Designing an antibody Fv against Tctex1 domain-containing protein 1

A lysine on a helix of the target, Tctex1 domain-containing protein 1 from Trachymyrmex zeteki, reaches toward the light chain of our starting antibody, meeting both an aromatic ring and the backbone. Nothing here rests on binding measurements: every structure and every outcome is computed.

The target sequence, possibly a single domain of the protein, is: MEPQNPFKIDLVDKIVKSVMNNRLDEIAYDDAEATKLCGDIAAEIRRRVKKLNFDRHKIIVTVTIIEKASQSVETTLGFLWDSERDKYSVFSFEGRTFHAQCSVFGVYYE

The starting heavy (HC) and light (LC) variable domains are: VH: EVQLQQSGAELVKPGASVKLSCTASGFTITRYYMHWVKQRPEQGLEWIGRIDPKDGVTKYDPKFQGKATITADTSSNSAYLQLSSLTSEDTAVYYCSRSRDDNLLTYWGQGTLVTVSA VL: DIQMTQSPSSLSASLGGKVTITCKASQDIYIFIAWYQHKPGKGPRLLIHYEDSLRPGIPSRFSGSGSGRDYSFSISNLEPEDIATYYCLQAYGSPTFGGGTKLEIK

The two are predicted to dock like this:
Amino acid sequence: MEPQNPFKIDLVDKIVKSVMNNRLDEIAYDDAEATKLCGDIAAEIRRRVKKLNFDRHKIIVTVTIIEKASQSVETTLGFLWDSERDKYSVFSFEGRTFHAQCSVFGVYYE
Amino acid sequence: EVQLQQSGAELVKPGASVKLSCTASGFTITRYYMHWVKQRPEQGLEWIGRIDPKDGVTKYDPKFQGKATITADTSSNSAYLQLSSLTSEDTAVYYCSRSRDDNLLTYWGQGTLVTVSA
Amino acid sequence: DIQMTQSPSSLSASLGGKVTITCKASQDIYIFIAWYQHKPGKGPRLLIHYEDSLRPGIPSRFSGSGSGRDYSFSISNLEPEDIATYYCLQAYGSPTFGGGTKLEIK
């Protein structure tokens, strides 16, 4: 019933904040590099979270980078899930020329 | 290029105080935690504490509570370590370092030797 | 308060050889560990963080591994420049260092 090593939001938050801050601090938005940067951040976060060995959780990582160009973005999460077992972490970063967000989902499976 | 430049060696008498400085270049200290680490002669490294320069909030190892005071000056991009009521046990090299939210000490200064001698 | 027990306290090895240094934490530190090289007159140099991640510019002959409470650091193809003292650091809580390992090359 209860996993031995459940998804621990505080550990995931620590990893996400570290990776996002380390990779995004002091840079400017670069249209040519944005896709690779998102992929690199997501892959590093996935790899580190995998090492925590959360029992019976599938891990999904999303990374978004949005250039500041006088636009607005609204994001809403809607789910049907088990609130006792399914967890997530969200971190937002604001650079000088862009916004970024990372979401990590731990989706429990039986 | 990220650098942490520390003030020069200090020779001080027991019972006095000393204030060491650590000046950052290549980054703005308000984006990081600034840490201080002690190394006594032929001994290992001891974490003293840290400051968040953005709001001045500090955290100390209990062994240094009352001994060490960490401050920061954002206008000079510098962190400081003040040591009070000096004894021979305070003779050491003191390092400054920086971290993000994860307390991983990524860059270090060159160290400042403090010698406490009658 | 998390204690880090580092072994051995000193090592002597040959050029081109391999050495391994271990750190055991008093509790789970969930890969929040770093390894430092420290030479006299200089500040410590971060080699590896998050258990096995090399810093940019650090040669791949340096490696790390481990999980939970038990972590290892290895240097292969030893070179004269590797003469130094090495430290682990846990950063899961308030930072604490291992006792250090002095490496000499004979």

Numbering is sequential along each chain, not by an antibody scheme. Binder residues carry HC or LC, and unprefixed residues belong to the target. The site spans a helical stretch from D10 to N22, which includes that lysine, K14, the acidic loop pair D25 and E26, and another helical stretch from E44 to L52. Each candidate is built on the current lead, initially the starting design, and compared with it.

The binder bearing LC F32A is predicted to stick to the target about as well as the current lead. In CDR-L1, the phenylalanine rests against K14 and I15, whereas alanine keeps no steady contact. The pose shifts: HC R31 loses its salt bridges to D25 and E26, while HC V2 and HC Y32 find E26. New contacts may offset the losses, and the lead stays.

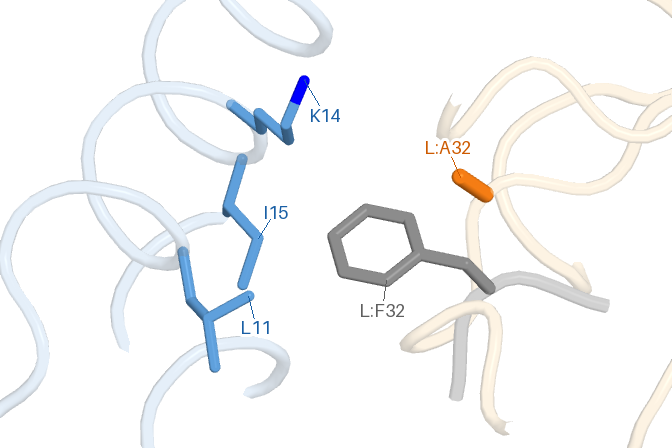
LC F32A beside target L11, K14 and I15, with the old side chain in gray, the new one in orange and target residues in blue. These views use one predicted model apiece and draw its polar contacts as dashes; the description keeps to bonds found in a majority of the models.

In simulations of the complex, HC N103P is predicted to bind about as favorably as the current lead. Neither residue at this CDR-H3 position steadily touches the target. HC D102 no longer leans on S18, and LC A91 loses its backbone hydrogen bond to K14, at no evident cost. The edit is not kept.

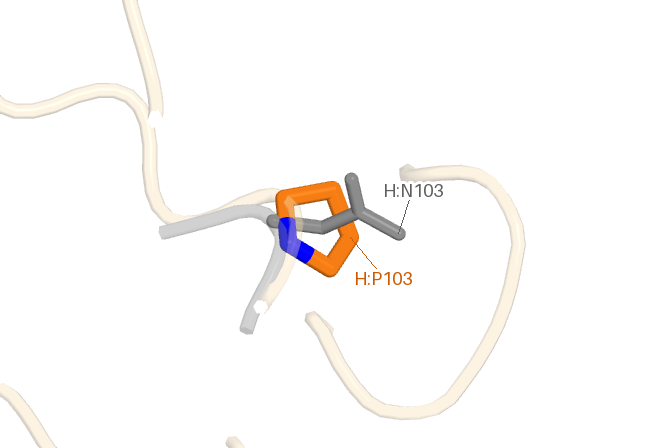
HC N103P, with no target residue close enough to draw.

HC D101L makes for a far worse predicted binder and is dropped. This CDR-H3 aspartate only grazes K17 and N21, yet with leucine the complex has no reliable pose. Such light contacts do not explain so large a loss.

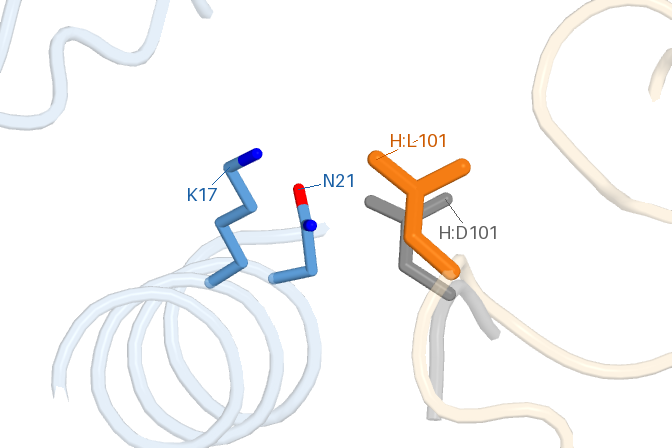
HC D101L near target K17 and N21.

The binder bearing HC R31N+Y32E is expected to hold on about as well as the current lead. Both CDR-H1 positions let go, giving up salt bridges to D25 and E26 and a hydrogen bond to D25. However, HC R98 pairs with D25 and HC D101 with K17, which plausibly compensates. The lead is unchanged.

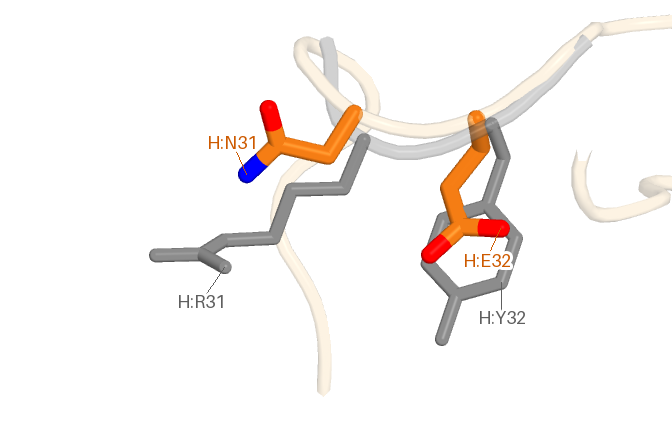
HC R31N+Y32E, with the old binder laid onto the new pose and no target residue near enough to draw.

In simulations, HC D101G + LC G93S is predicted to bind far less favorably and is discarded. LC G93, in CDR-L3, has no steady target contact in the lead, and the variant finds no dependable pose. We cannot separate the edits, although the result echoes the earlier loss of HC D101.

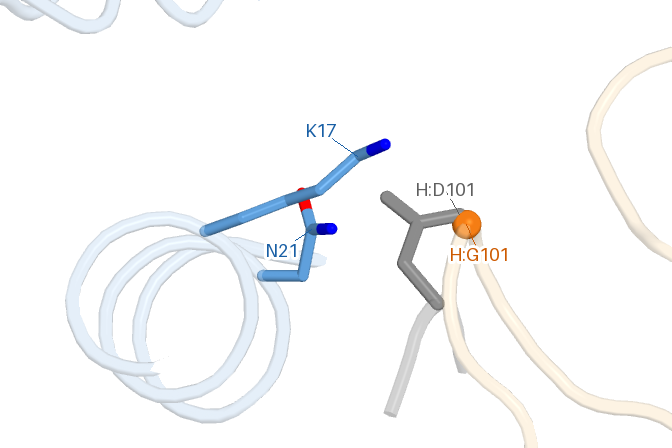
HC D101G near target K17 and N21.

LC Y30T makes for an essentially unchanged predicted binder, so tyrosine stays. Its CDR-L1 ring lies against L11, while the smaller threonine just brushes L11 and L52. HC D102 gains contact with K14, and LC S53 loses a hydrogen bond to R48. The ring appears dispensable here.

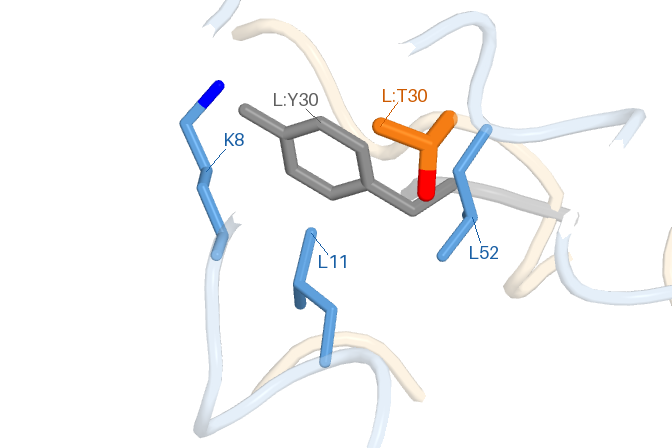
LC Y30T near target K8, L11 and L52.

The binder bearing LC F32D is predicted to stick about as well as the current lead and is not adopted. Aspartate trades the ring's packing on K14 and I15 for a salt bridge to K14, while LC Y50 takes up contact with I15 but loses hydrogen bonding to S18. A lysine offers both a greasy stem and a charged tip, which may be why either partner serves.

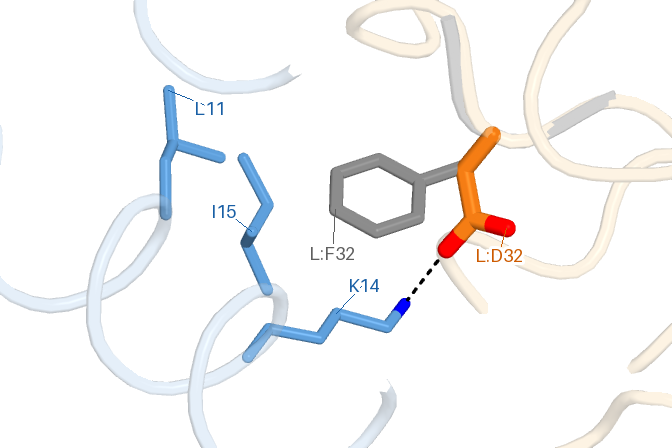
LC F32D beside target L11, K14 and I15.

In the modelled complex, HC D101F is expected to bind far less favorably and is rejected. As with leucine, no trustworthy pose emerges. The aspartate's charge near K17, or its influence on loop shape, may matter more than its faint contacts suggest.

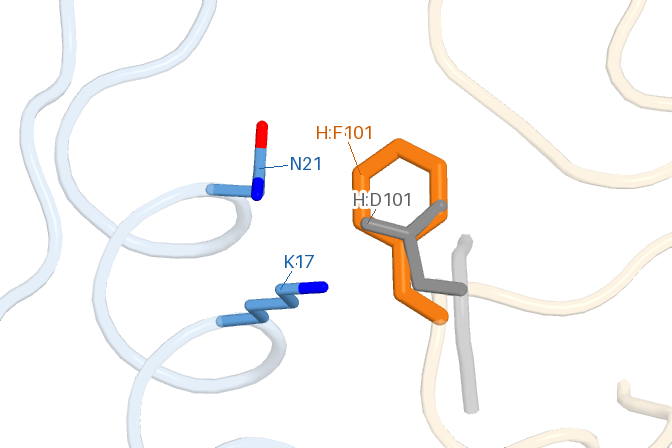
HC D101F near target K17 and N21.

LC F32Y+Y50R makes for a far worse predicted binder, with no settled pose, and is dropped. In the lead, LC F32 covers K14 and I15, and LC Y50 in CDR-L2 hydrogen-bonds to S18 and lies against R48. Placing arginine beside the positive R48 is a plausible cause, but neither edit is tested alone.

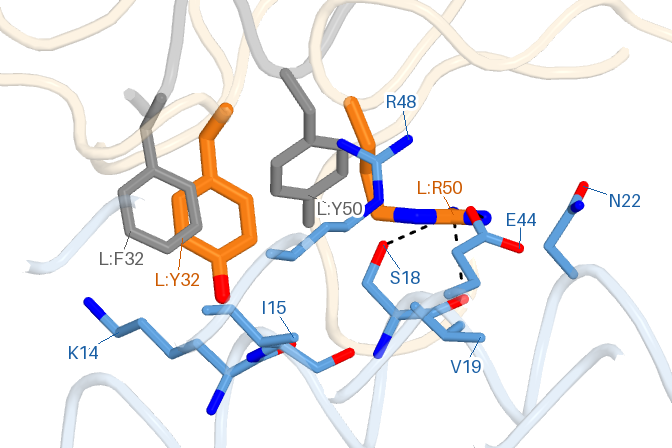
LC F32Y+Y50R among target K14, I15, S18, V19, N22, E44 and R48.

The binder bearing HC R31N + LC F32M is expected to stick about as well as the current lead, which stays. Methionine keeps the contact with K14 but not I15, and asparagine abandons the acidic loop. In a shifted pose, HC R98 bridges to D25 and E26, apparently standing in for the missing arginine.

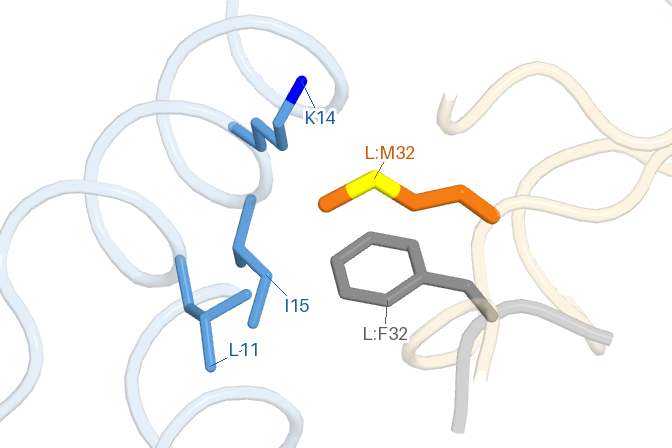
LC F32M beside target L11, K14 and I15.

In simulations, LC I31F is predicted to bind far more favorably and becomes the current lead. In CDR-L1, isoleucine touches R48 and K51, whereas phenylalanine lies against K51 and L52. LC Y50 gains contact with I15 and exchanges its hydrogen bond to S18 for one to the R48 backbone. The broader ring probably covers the leucine and the lysine's stem more effectively.

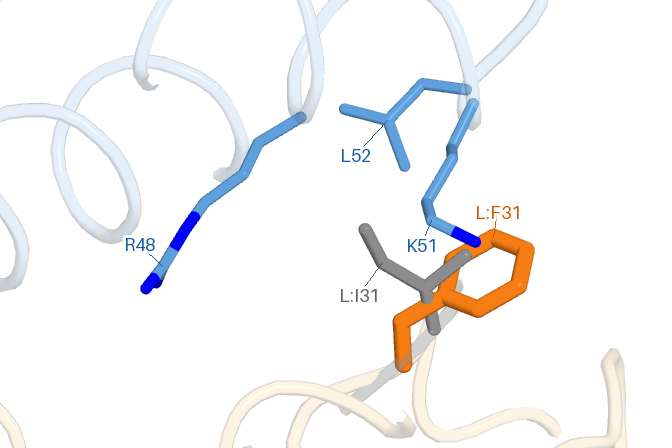
LC I31F beside target R48, K51 and L52.

HC R100Q makes for a better predicted binder and is carried forward. In the lead, this CDR-H3 arginine touches N21 and F93 and forms a salt bridge with D25. Glutamine keeps the N21 contact and, in the model of a later lead, also hydrogen-bonds to D25. A smaller neutral side chain may fit more easily, although the contacts alone do not account for the gain.

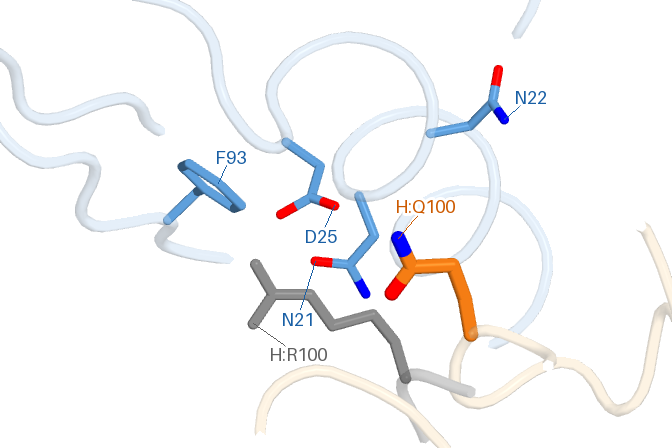
HC R100Q among target N21, N22, D25 and F93.

The binder bearing HC T106Q + LC E51D is predicted to stick better and takes over as the current lead. In CDR-H3, glutamine reaches N22 with a hydrogen bond, where threonine has no steady contact. In CDR-L2, the shorter aspartate retains the salt bridge to K51 and also nestles against it. HC R98 pairs with D25 as well. Either edit, or both, could supply the gain.

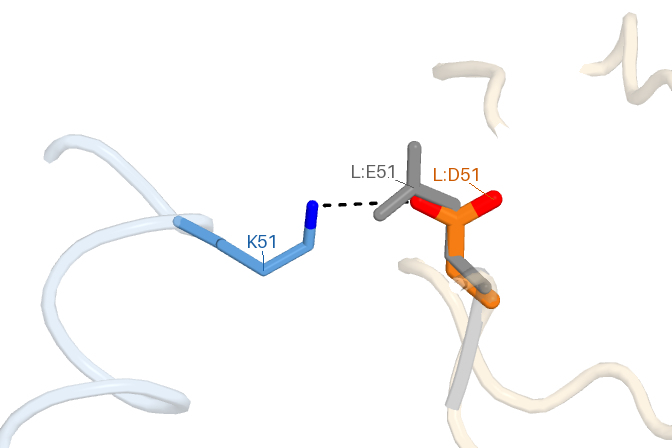
LC E51D beside target K51.

In the modelled complex, LC S53N is expected to bind about as favorably as the current lead, so serine stays. Asparagine preserves this CDR-L2 position's hydrogen bond to R47 and adds one to E44. An exposed hydrogen bond often gains little, since it replaces bonds to water.

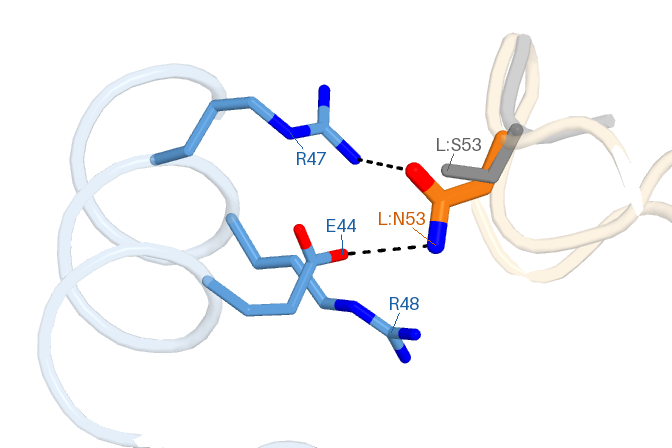
LC S53N near target E44, R47 and R48.

LC Y92D makes for a worse predicted binder and is not kept. The CDR-L3 tyrosine lies against L11 and K14. Aspartate retains the backbone hydrogen bond to K14 and adds a salt bridge, but the packing is gone. Here, nonpolar cover seems worth more than a charge pair.

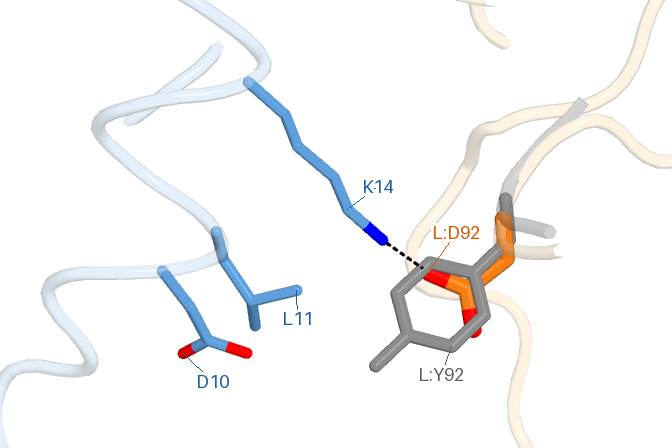
LC Y92D near target D10, L11 and K14.

The binder bearing HC D102F is expected to stick less well and is set aside. This CDR-H3 aspartate hydrogen-bonds to S18 and N22, which phenylalanine cannot do, and the ring merely skims K17. HC D101 also loses its hold on K17, and HC Q100 its hydrogen bond to D25, suggesting that the disturbance spreads along the loop.

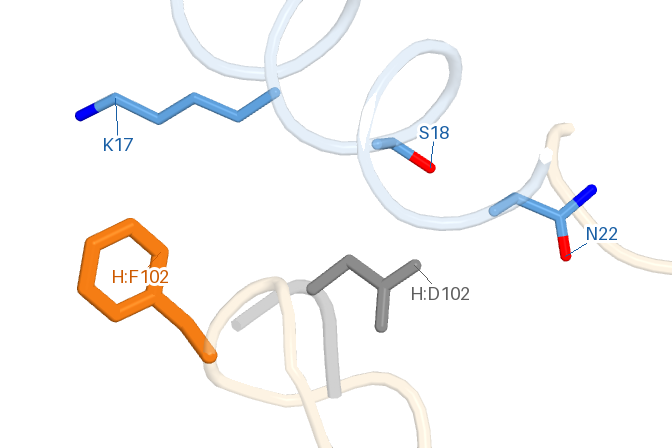
HC D102F near target K17, S18 and N22.

In simulations, HC Y32F+D101N is predicted to bind less favorably and is dropped. Without its hydroxyl, HC position 32 loses hydrogen bonds to D25 and E26. The asparagine hydrogen-bonds to N21 in place of the aspartate's salt bridge to K17, and HC R98 and HC Q100 release D25. Both edits remove polar interactions, so neither can be singled out.

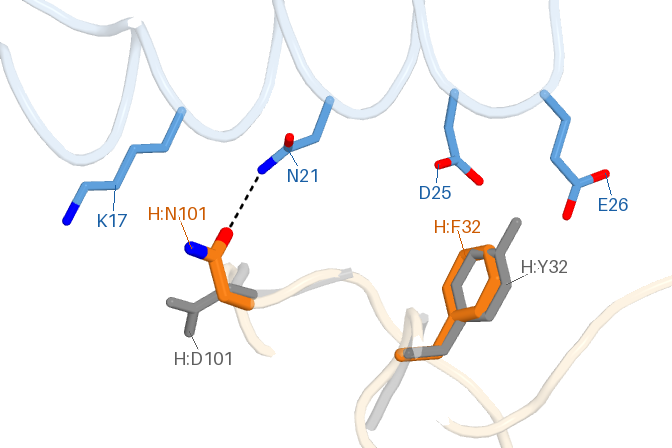
HC Y32F+D101N among target K17, N21, D25 and E26.

The best design overall carries HC R100Q+T106Q and LC I31F+E51D. It is predicted to bind far better than the start, with a confidently modelled interface.

Its sequence is: VH: EVQLQQSGAELVKPGASVKLSCTASGFTITRYYMHWVKQRPEQGLEWIGRIDPKDGVTKYDPKFQGKATITADTSSNSAYLQLSSLTSEDTAVYYCSRSQDDNLLQYWGQGTLVTVSA VL: DIQMTQSPSSLSASLGGKVTITCKASQDIYFFIAWYQHKPGKGPRLLIHYDDSLRPGIPSRFSGSGSGRDYSFSISNLEPEDIATYYCLQAYGSPTFGGGTKLEIK

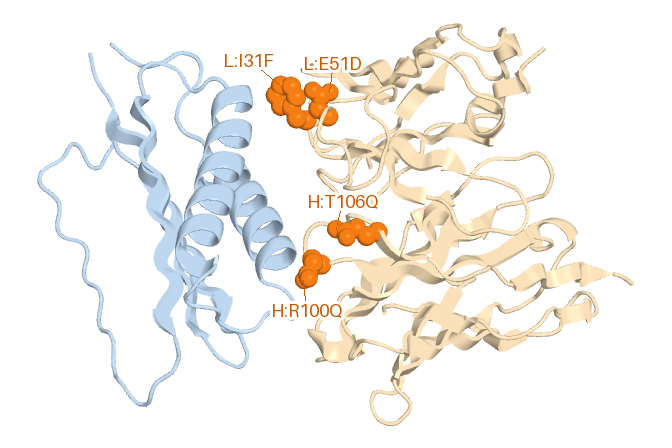
The final complex, with the target in pale blue, the binder in pale orange and side chains that differ from the start as orange spheres.

For this target, the predictions favor aromatic cover on the nonpolar patches, with LC F31 against K51 and L52 and LC Y92 against L11 and K14. LC Y50 sits between the helices, and acids at LC 51 and 52 complement the positive patch of R47 and K51. Along the polar stretch from K17 to N22, the favored CDR-H3 keeps HC D101 and HC D102 and uses glutamine at HC 100. HC Q106 reaches N22, though its benefit is seen only together with LC D51.

The acidic loop is met by HC R31, HC Y32 and HC R98, with some room for substitution, and LC 30, 32 and 53 also tolerate change. The predictions argue against hydrophobic replacements at HC 101 or 102, an acid in place of LC Y92, and the LC F32Y+Y50R combination. Every candidate that gives up HC D101 is predicted to bind worse, so a residue that hardly touches the target in one model may still be worth keeping.